# Fitting an antibody to a charged site on a nucleotidyltransferase domain

How can an antibody grip a surface where carboxylates and arginines lie beside aromatic rings? Charged groups need partners to replace the water they lose on binding, while nonpolar patches need a close fit. The target that poses this problem is a polymerase beta nucleotidyltransferase domain-containing protein from the Parcubacteria group.

Target sequence: MEKKIKNITNQIVKRYKPEKVFLFGSFATGRAKKNSDVDLLVIKKTKERFTKRLLQVSGLVNSPMGTDILVYTPKEWKSALKEENYFVREIAQTGKLLYDRENKK

Starting antibody Fv: VH: EVKLVESGGGLVKPGGSLKLSCAASGFSVNDFIMSWVRQTADKRLEWVASIFDEDDIHYSGSVKGRFTISRDIARNILYLQMSSLRSEDTAMYYCARNILGFKNLAYWGQGTLVTVSA VL: DVVVTQTPLSLPVSLGDQASISCRSSQSLVSSSGNNYLEWYLQKPGQSPKLLIYKASYRASGVPDRFSGSGSGTDFTLKISRVEAEDLGVYYCFQTFQTPYTFGGGTKLEIK

Here is the predicted structure of the unmutated complex.
Amino acid sequence: MEKKIKNITNQIVKRYKPEKVFLFGSFATGRAKKNSDVDLLVIKKTKERFTKRLLQVSGLVNSPMGTDILVYTPKEWKSALKEENYFVREIAQTGKLLYDRENKK
Amino acid sequence: EVKLVESGGGLVKPGGSLKLSCAASGFSVNDFIMSWVRQTADKRLEWVASIFDEDDIHYSGSVKGRFTISRDIARNILYLQMSSLRSEDTAMYYCARNILGFKNLAYWGQGTLVTVSA
Amino acid sequence: DVVVTQTPLSLPVSLGDQASISCRSSQSLVSSSGNNYLEWYLQKPGQSPKLLIYKASYRASGVPDRFSGSGSGTDFTLKISRVEAEDLGVYYCFQTFQTPYTFGGGTKLEIK
């Protein structure tokens, strides 16, 4: 399980070159079941509109696991933190940082 | 600080027209999915319309062809242009915004009342 | 159109009880990526509806952990582990799997 999540993350990092990748949802909380999807939040500096980012990044990942990927820009992430957006709070409380470009792996 | 304020409701006769506004602050209406939802007197909720992008707009079957959702990005206002109004369009009309990445209704305004009566 | 049906229509409780509300969809709400497009909203008297749960099980901002959502596909449940007075009102499920997006008919949670 963790090995497959690491592989997905590495594909995103190599091919999409994001700022950060977070794991959230059932795999982050330890409540994942056999058929659970991997939920990832990707922080990427981009001018693409939100709706086009999912198509772009989902085309870069090859995995037997179901994967749900959301892409925020750094500005959108900061705004969500300022709003005290529950999605961001849930990531802060139960999410896992899988990659940070500012830190070496 | 996300704030949504609806206006433009009122009393109209059947067959009439009305334009609702939703003034948004704390975010750009261009960056989110914006929606209209209405609530009738019996407390039923009905999704009316959503704008994902200028080329990605969806309507409920009950309003398609009669209502138009639009936005003014410069003024940060969402609109609902209603025409050919019927008595069953009588409702409290809410605008709503999603959490980015989700097709939900995370933030709601107070609503504006539309009454369609002869 | 996707029809979502809530049961019960009215749910009288005592404070401190567990409450459970069901939402059943006329078709599966799970996407090919495994996401369930089912949400729960609460409308307290005199207020706008508020998002409680999205993606079947994610709690929205400010929602206490006594609220939980579960289920997949066609059958979904909202549970309140210990009902408080502030939880009273009308609960709605809502599907965003396909247009037209549709609400359930509502469940009124009220004191016995």

All structures and outcomes here come from computer prediction, not from an assay. H: and L: mark the antibody's heavy and light chains, and residues without a prefix belong to the target. Numbering is sequential along each chain. Each round modifies the running best, initially the starting antibody, and only improvements are carried forward.

## Round 1: L:K55Y

Problem: How would binding shift if the antibody took on L:K55Y?

Solution: It is predicted to weaken. In CDR-L2, L:K55 forms salt bridges with D39 and D68. The variant cannot be placed reliably, but a neutral tyrosine presumably leaves these acids without a compensating charge.

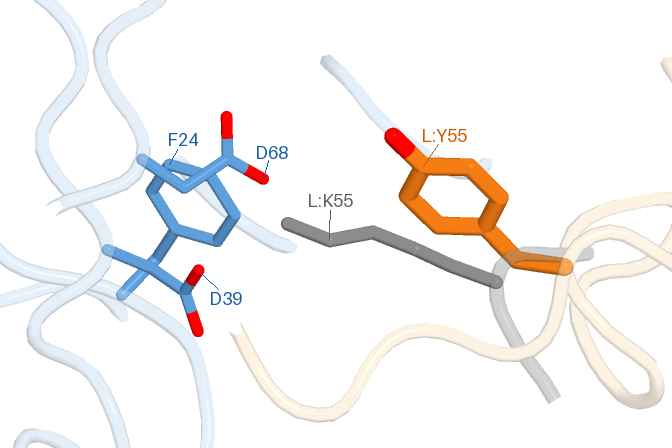
L:K55Y with F24, D39 and D68, showing the old side chain in gray, the new one in orange and target residues in blue. Each close-up shows one of several predicted models, with close polar atoms joined by dashes; the description keeps to bonds found in a majority of the models.

## Round 2: H:D53E, H:L100V, L:S61P

Problem: Imagine the running best with H:D53E, H:L100V and L:S61P. How would its affinity compare?

Solution: Predicted affinity is lower. H:D53 in CDR-H2 pairs with R49, and H:L100 in CDR-H3 nestles against F50, Y72 and E76. L:S61 in CDR-L2 touches Y86 and hydrogen-bonds to the E84 backbone. Valine shortens the reach and proline removes a hydrogen-bond donor, but the new arrangement is uncertain and no single substitution can be blamed.

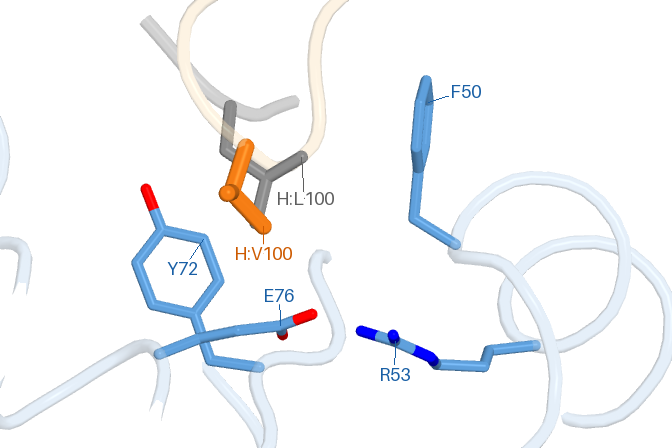
H:L100V with F50, R53, Y72 and E76.

## Round 3: H:G101V, L:S33I, L:G34N

Problem: Should I expect H:G101V, L:S33I and L:G34N to leave binding intact, or change it?

Solution: Expect a change for the worse. H:G101 in CDR-H3 grazes F50 and L70. In CDR-L1, L:S33 brushes D37, G66 and T67, while L:G34 makes a backbone hydrogen bond to D37. Larger residues may crowd these loops, though no dependable structure confirms it.

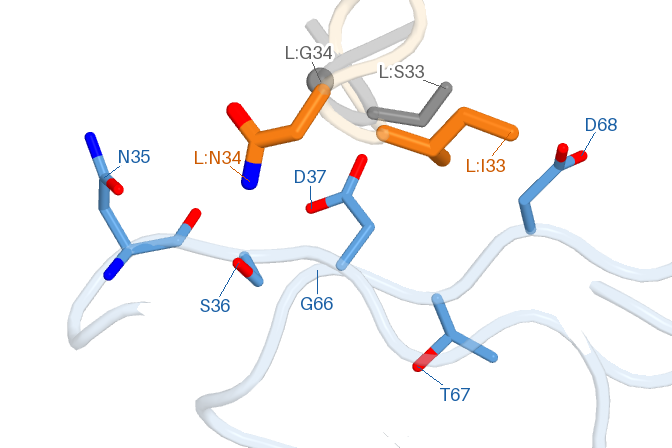
L:S33I and L:G34N laid onto the earlier pose, with D37, G66, T67 and D68.

## Round 4: H:I99L, H:L100F, L:S61D

Problem: Consider H:I99L, H:L100F and L:S61D. Do they raise, lower or preserve binding?

Solution: They lower predicted binding. H:I99 rests on N85, and its neighbor H:L100 on F50, Y72 and E76. The substitutions reshape this stretch of CDR-H3 and put an acid where L:S61 meets the E84 backbone. Either change could hurt, but the new contacts are unresolved.

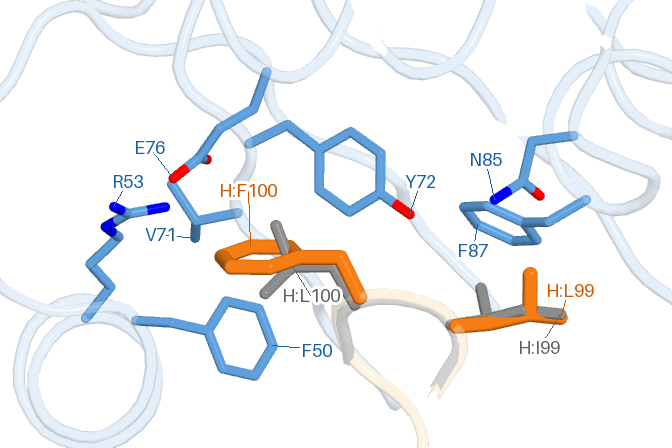
H:L100F and H:I99L overlaid on the earlier pose, with F50, Y72, E76 and N85.

## Round 5: H:D53N, L:G34S, L:N35G

Problem: How would binding shift with H:D53N, L:G34S and L:N35G?

Solution: It is expected to weaken. Asparagine cannot keep the salt bridge from H:D53 to R49, and glycine removes the side chain of L:N35, which touches and hydrogen-bonds to D68. Serine might also disturb the backbone bond from L:G34 to D37. The variant has no clear placement, and these effects cannot be separated.

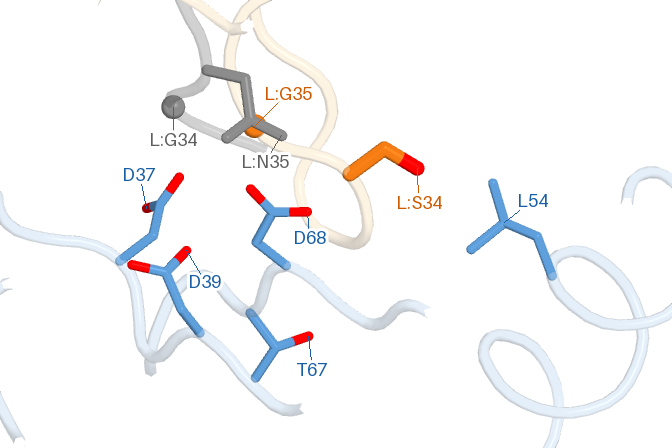
L:N35G and L:G34S with D37, D39 and D68.

## Round 6: L:N35H

Problem: Imagine a version that differs from the running best only by L:N35H. How would its affinity compare?

Solution: Computed affinity is roughly unchanged, so asparagine stays. Histidine keeps the packing and hydrogen bond with D68 and adds both with D37, but L:K55 loses its salt bridge to D39. The gain and loss plausibly cancel.

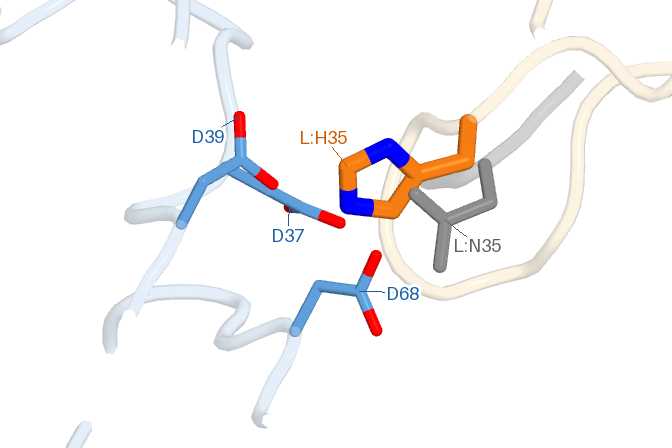
L:N35H with D37, D39 and D68.

## Round 7: H:L100F

Problem: Should I expect H:L100F alone to leave binding intact, or change it?

Solution: The prediction changes for the worse. Leucine fits against F50, Y72 and E76 and makes a backbone hydrogen bond to Y72, whereas phenylalanine yields no trustworthy complex. Shape seems to matter here beyond hydrophobicity. This substitution could explain round 4, although it does not clear the other two made there.

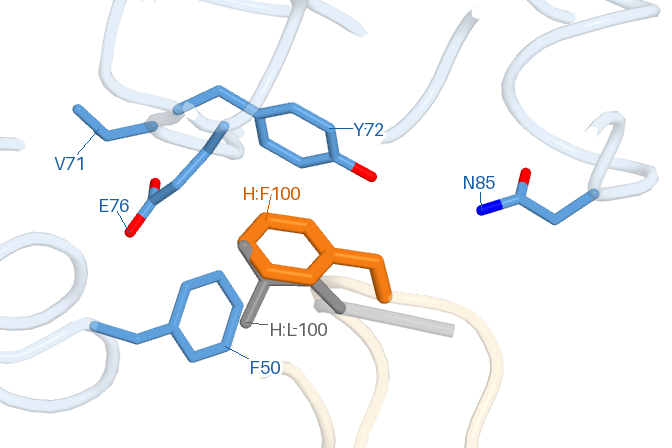
H:L100F with F50, V71, Y72 and E76.

## Round 8: H:Y107E

Problem: Consider H:Y107E. Does it raise, lower or preserve binding?

Solution: It lowers modelled binding. H:Y107 in CDR-H3 hydrogen-bonds to E83. Glutamate's position is uncertain, but replacing a donor with a negative charge probably turns that attraction into repulsion.

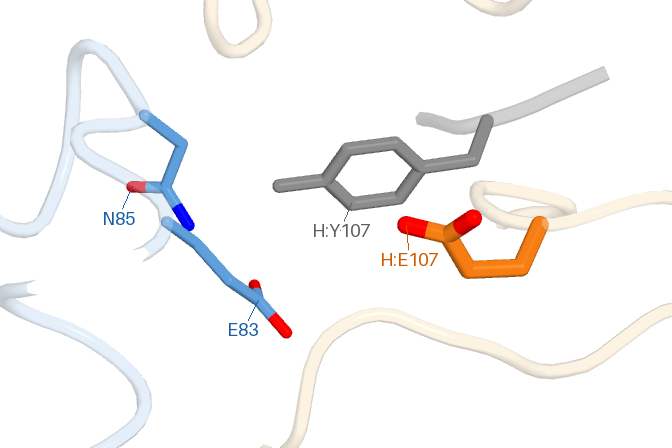
H:Y107E with E83 and N85.

## Round 9: L:Y101R

Problem: How would binding shift if the antibody took on L:Y101R?

Solution: It is predicted to strengthen greatly, and this becomes the running best. Neither residue at this CDR-L3 position steadily touches the target. Elsewhere, H:N104 gains a hydrogen bond to Y86, and framework residues L:L51 and L:Y54 settle against the same tyrosine, while L:G34 loses its bond to D37. The benefit appears indirect, perhaps through better enclosure of Y86. The contacts do not show how arginine causes it.

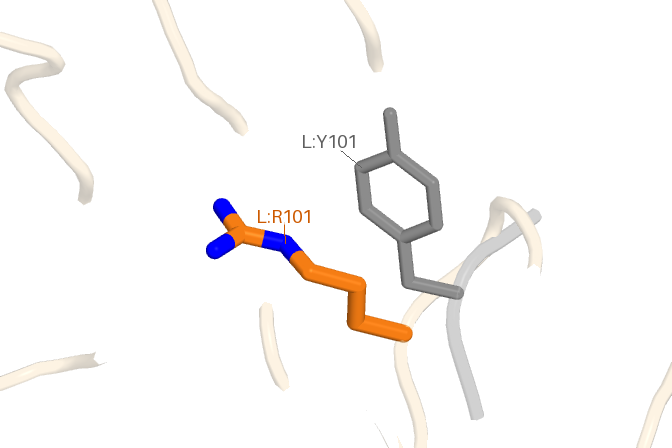
L:Y101R, with no target residue close enough to draw.

## Round 10: H:D31G, H:G101P, L:S33H

Problem: Imagine adding H:D31G, H:G101P and L:S33H. How would affinity compare?

Solution: Predicted affinity is far lower. H:D31 in CDR-H1 only skims R49, H:G101 lightly meets F50 and L70, and L:S33 now lies against D37. Proline could distort CDR-H3, or histidine could crowd CDR-L1. Without a reliable structure, the cause stays open.

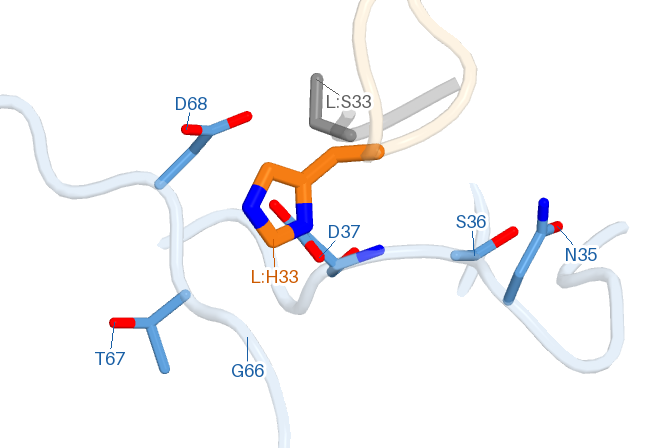
L:S33H laid onto the earlier pose, with S36, D37, G66 and D68.

## Round 11: H:N30Y, H:N98S, H:L105F

Problem: Should I expect H:N30Y, H:N98S and H:L105F to leave binding intact, or change it?

Solution: Expect a change for the better, and all three carry forward. In CDR-H1, H:Y30 keeps asparagine's hydrogen bonding to R49 and adds packing, although H:F52 loses a backbone bond to that arginine. Aromatic rings suit arginine's flat charged group, which may explain the gain. The two CDR-H3 positions have no lasting target contact before or after, but could contribute through loop shape.

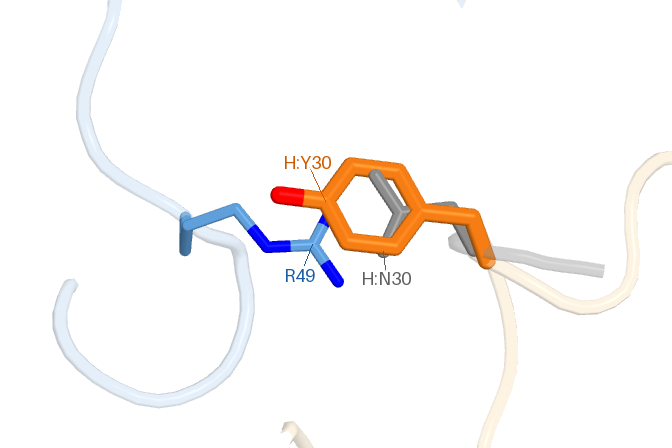
H:N30Y with R49.

## Round 12: H:S28D, H:I33E, L:Q98G

Problem: Consider H:S28D, H:I33E and L:Q98G. Do they raise, lower or preserve binding?

Solution: They raise predicted binding and join the running best. None of the new residues, in CDR-H1 and CDR-L3, holds a steady target contact. The packing of H:I33 against F50 disappears, as does a salt bridge from H:D55 to K52. Meanwhile, H:F52 regains its backbone bond to R49 and presses against R49 and F50. Removing isoleucine may let H:F52 move in, but no variant tests that substitution alone.

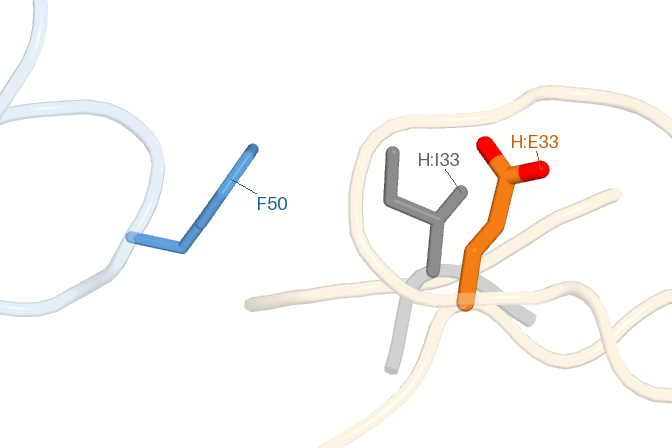
H:I33E with F50.

## Round 13: H:I99V, H:L100Y, H:F102D

Problem: How would binding shift with H:I99V, H:L100Y and H:F102D?

Solution: It is predicted to weaken sharply. These CDR-H3 residues supply much of the nonpolar contact: H:I99 with N85 and Y86, H:L100 with F50, Y72 and E76, and H:F102 with L70 and F87. Aspartate seems especially ill suited to that last, oily patch, but all three change together and the resulting geometry is unclear.

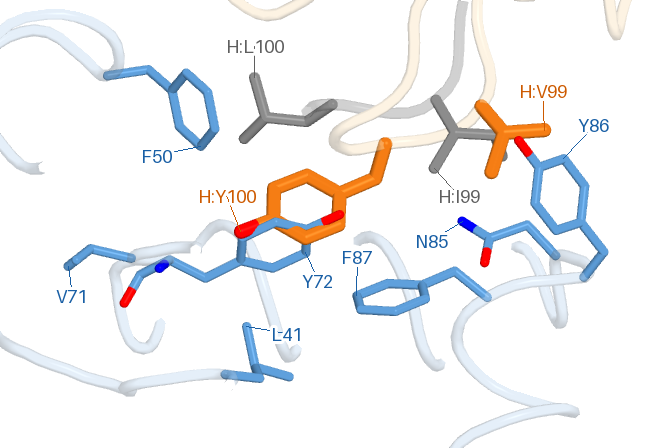
H:L100Y and H:I99V overlaid on the earlier pose, with F50, Y72, N85 and Y86.

## Round 14: H:R97M, H:G101A, L:S33A

Problem: Imagine the running best with H:R97M, H:G101A and L:S33A. How would its affinity compare?

Solution: Computed affinity is much lower. Methionine cannot replace the salt bridge from H:R97 in CDR-H3 to E83. L:S33, which now touches D37 and D68 and hydrogen-bonds to D68, loses its hydroxyl, while H:G101 gains a methyl group near F50 and L70. Any of these could contribute, and no settled complex emerges.

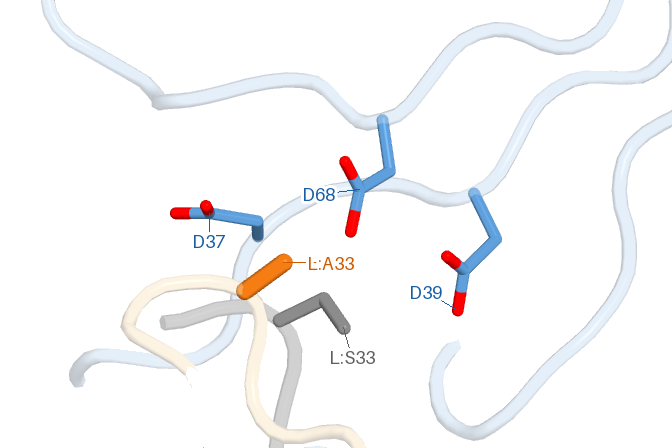
L:S33A laid onto the earlier pose, with D37, D39 and D68.

## Round 15: H:Y107D, L:S33Y, L:N35K

Problem: Should I expect H:Y107D, L:S33Y and L:N35K to leave binding intact, or change it?

Solution: Modelled binding changes for the worse. Where L:N35 only grazes D39, lysine forms salt bridges with D37, D39 and D68. L:Y33 stays against D37 and trades serine's D68 contacts for packing on G66 and a backbone-to-backbone bond with D37. H:D107, however, loses the hydrogen bond to E83. As round 8 suggests, an acid there may cost more than the new salt bridges return.

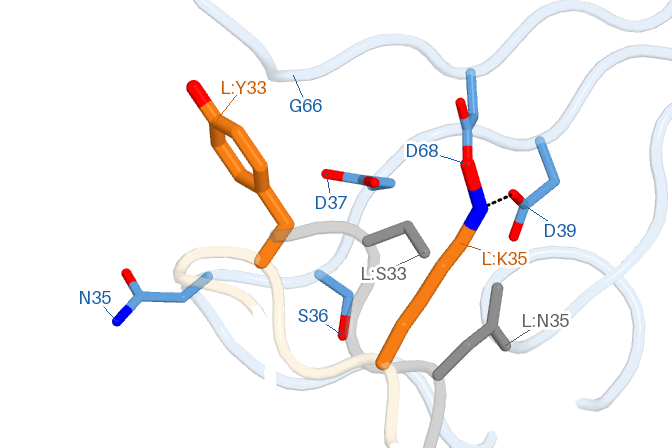
L:S33Y and L:N35K with D37, D39, G66 and D68.

## Round 16: H:R97V, L:S57T, L:Y58F

Problem: Consider H:R97V, L:S57T and L:Y58F. Do they raise, lower or preserve binding?

Solution: They greatly lower predicted binding. In CDR-L2, L:S57 has no persistent target contact and L:Y58 leans on E90. The variant's contacts are uncertain, but valine cannot form the salt bridge from H:R97 to E83. Round 14 also removes this arginine, making it a likely but unproven cause.

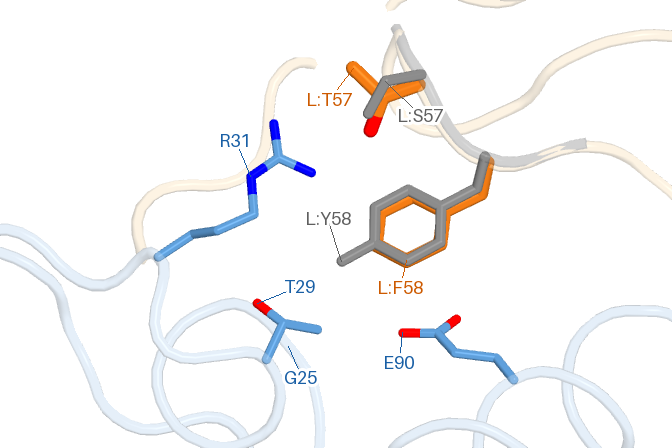
L:Y58F and L:S57T overlaid on the earlier pose, with G25, T29, R31 and E90.

## What this target wants

The best design comes from round 12 and carries H:S28D, H:N30Y, H:I33E, H:N98S, H:L105F, L:Q98G and L:Y101R. It is predicted to bind far better than the start, with a confidently modelled interface.

Final sequence: VH: EVKLVESGGGLVKPGGSLKLSCAASGFDVYDFEMSWVRQTADKRLEWVASIFDEDDIHYSGSVKGRFTISRDIARNILYLQMSSLRSEDTAMYYCARSILGFKNFAYWGQGTLVTVSA VL: DVVVTQTPLSLPVSLGDQASISCRSSQSLVSSSGNNYLEWYLQKPGQSPKLLIYKASYRASGVPDRFSGSGSGTDFTLKISRVEAEDLGVYYCFQTFGTPRTFGGGTKLEIK

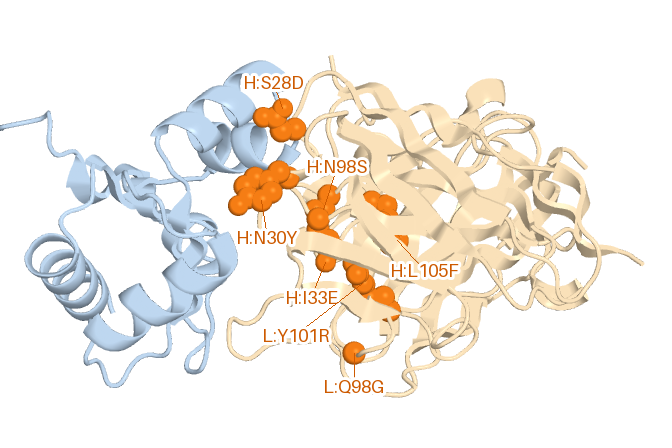
The final complex, with the target pale blue, the binder pale orange and side chains that differ from the start as orange spheres.

The predictions favor a nonpolar CDR-H3 center, with H:I99 against N85 and Y86, leucine at H:100 against F50 and Y72, and H:F102 against L70 and F87. Around R49, they favor the aromatic H:Y30 and H:F52 alongside the acidic H:D53. Y86 is best enclosed by H:N104, L:L51 and L:Y54, contacts that arrive with L:R101 even though that arginine has no steady hold on the target.

For the target's acids, the predictions favor cations and hydrogen-bond donors: H:R97 and H:Y107 for E83, L:S33 for D68, and L:K55, which pairs with D39 and D68 at the start and with E90 in the final design.

They disfavor tyrosine at L:55, phenylalanine at H:100 and an acid at H:107. Combined substitutions also caution, less directly, against replacing H:R97, H:D53 or H:F102, or enlarging H:G101 or L:S33.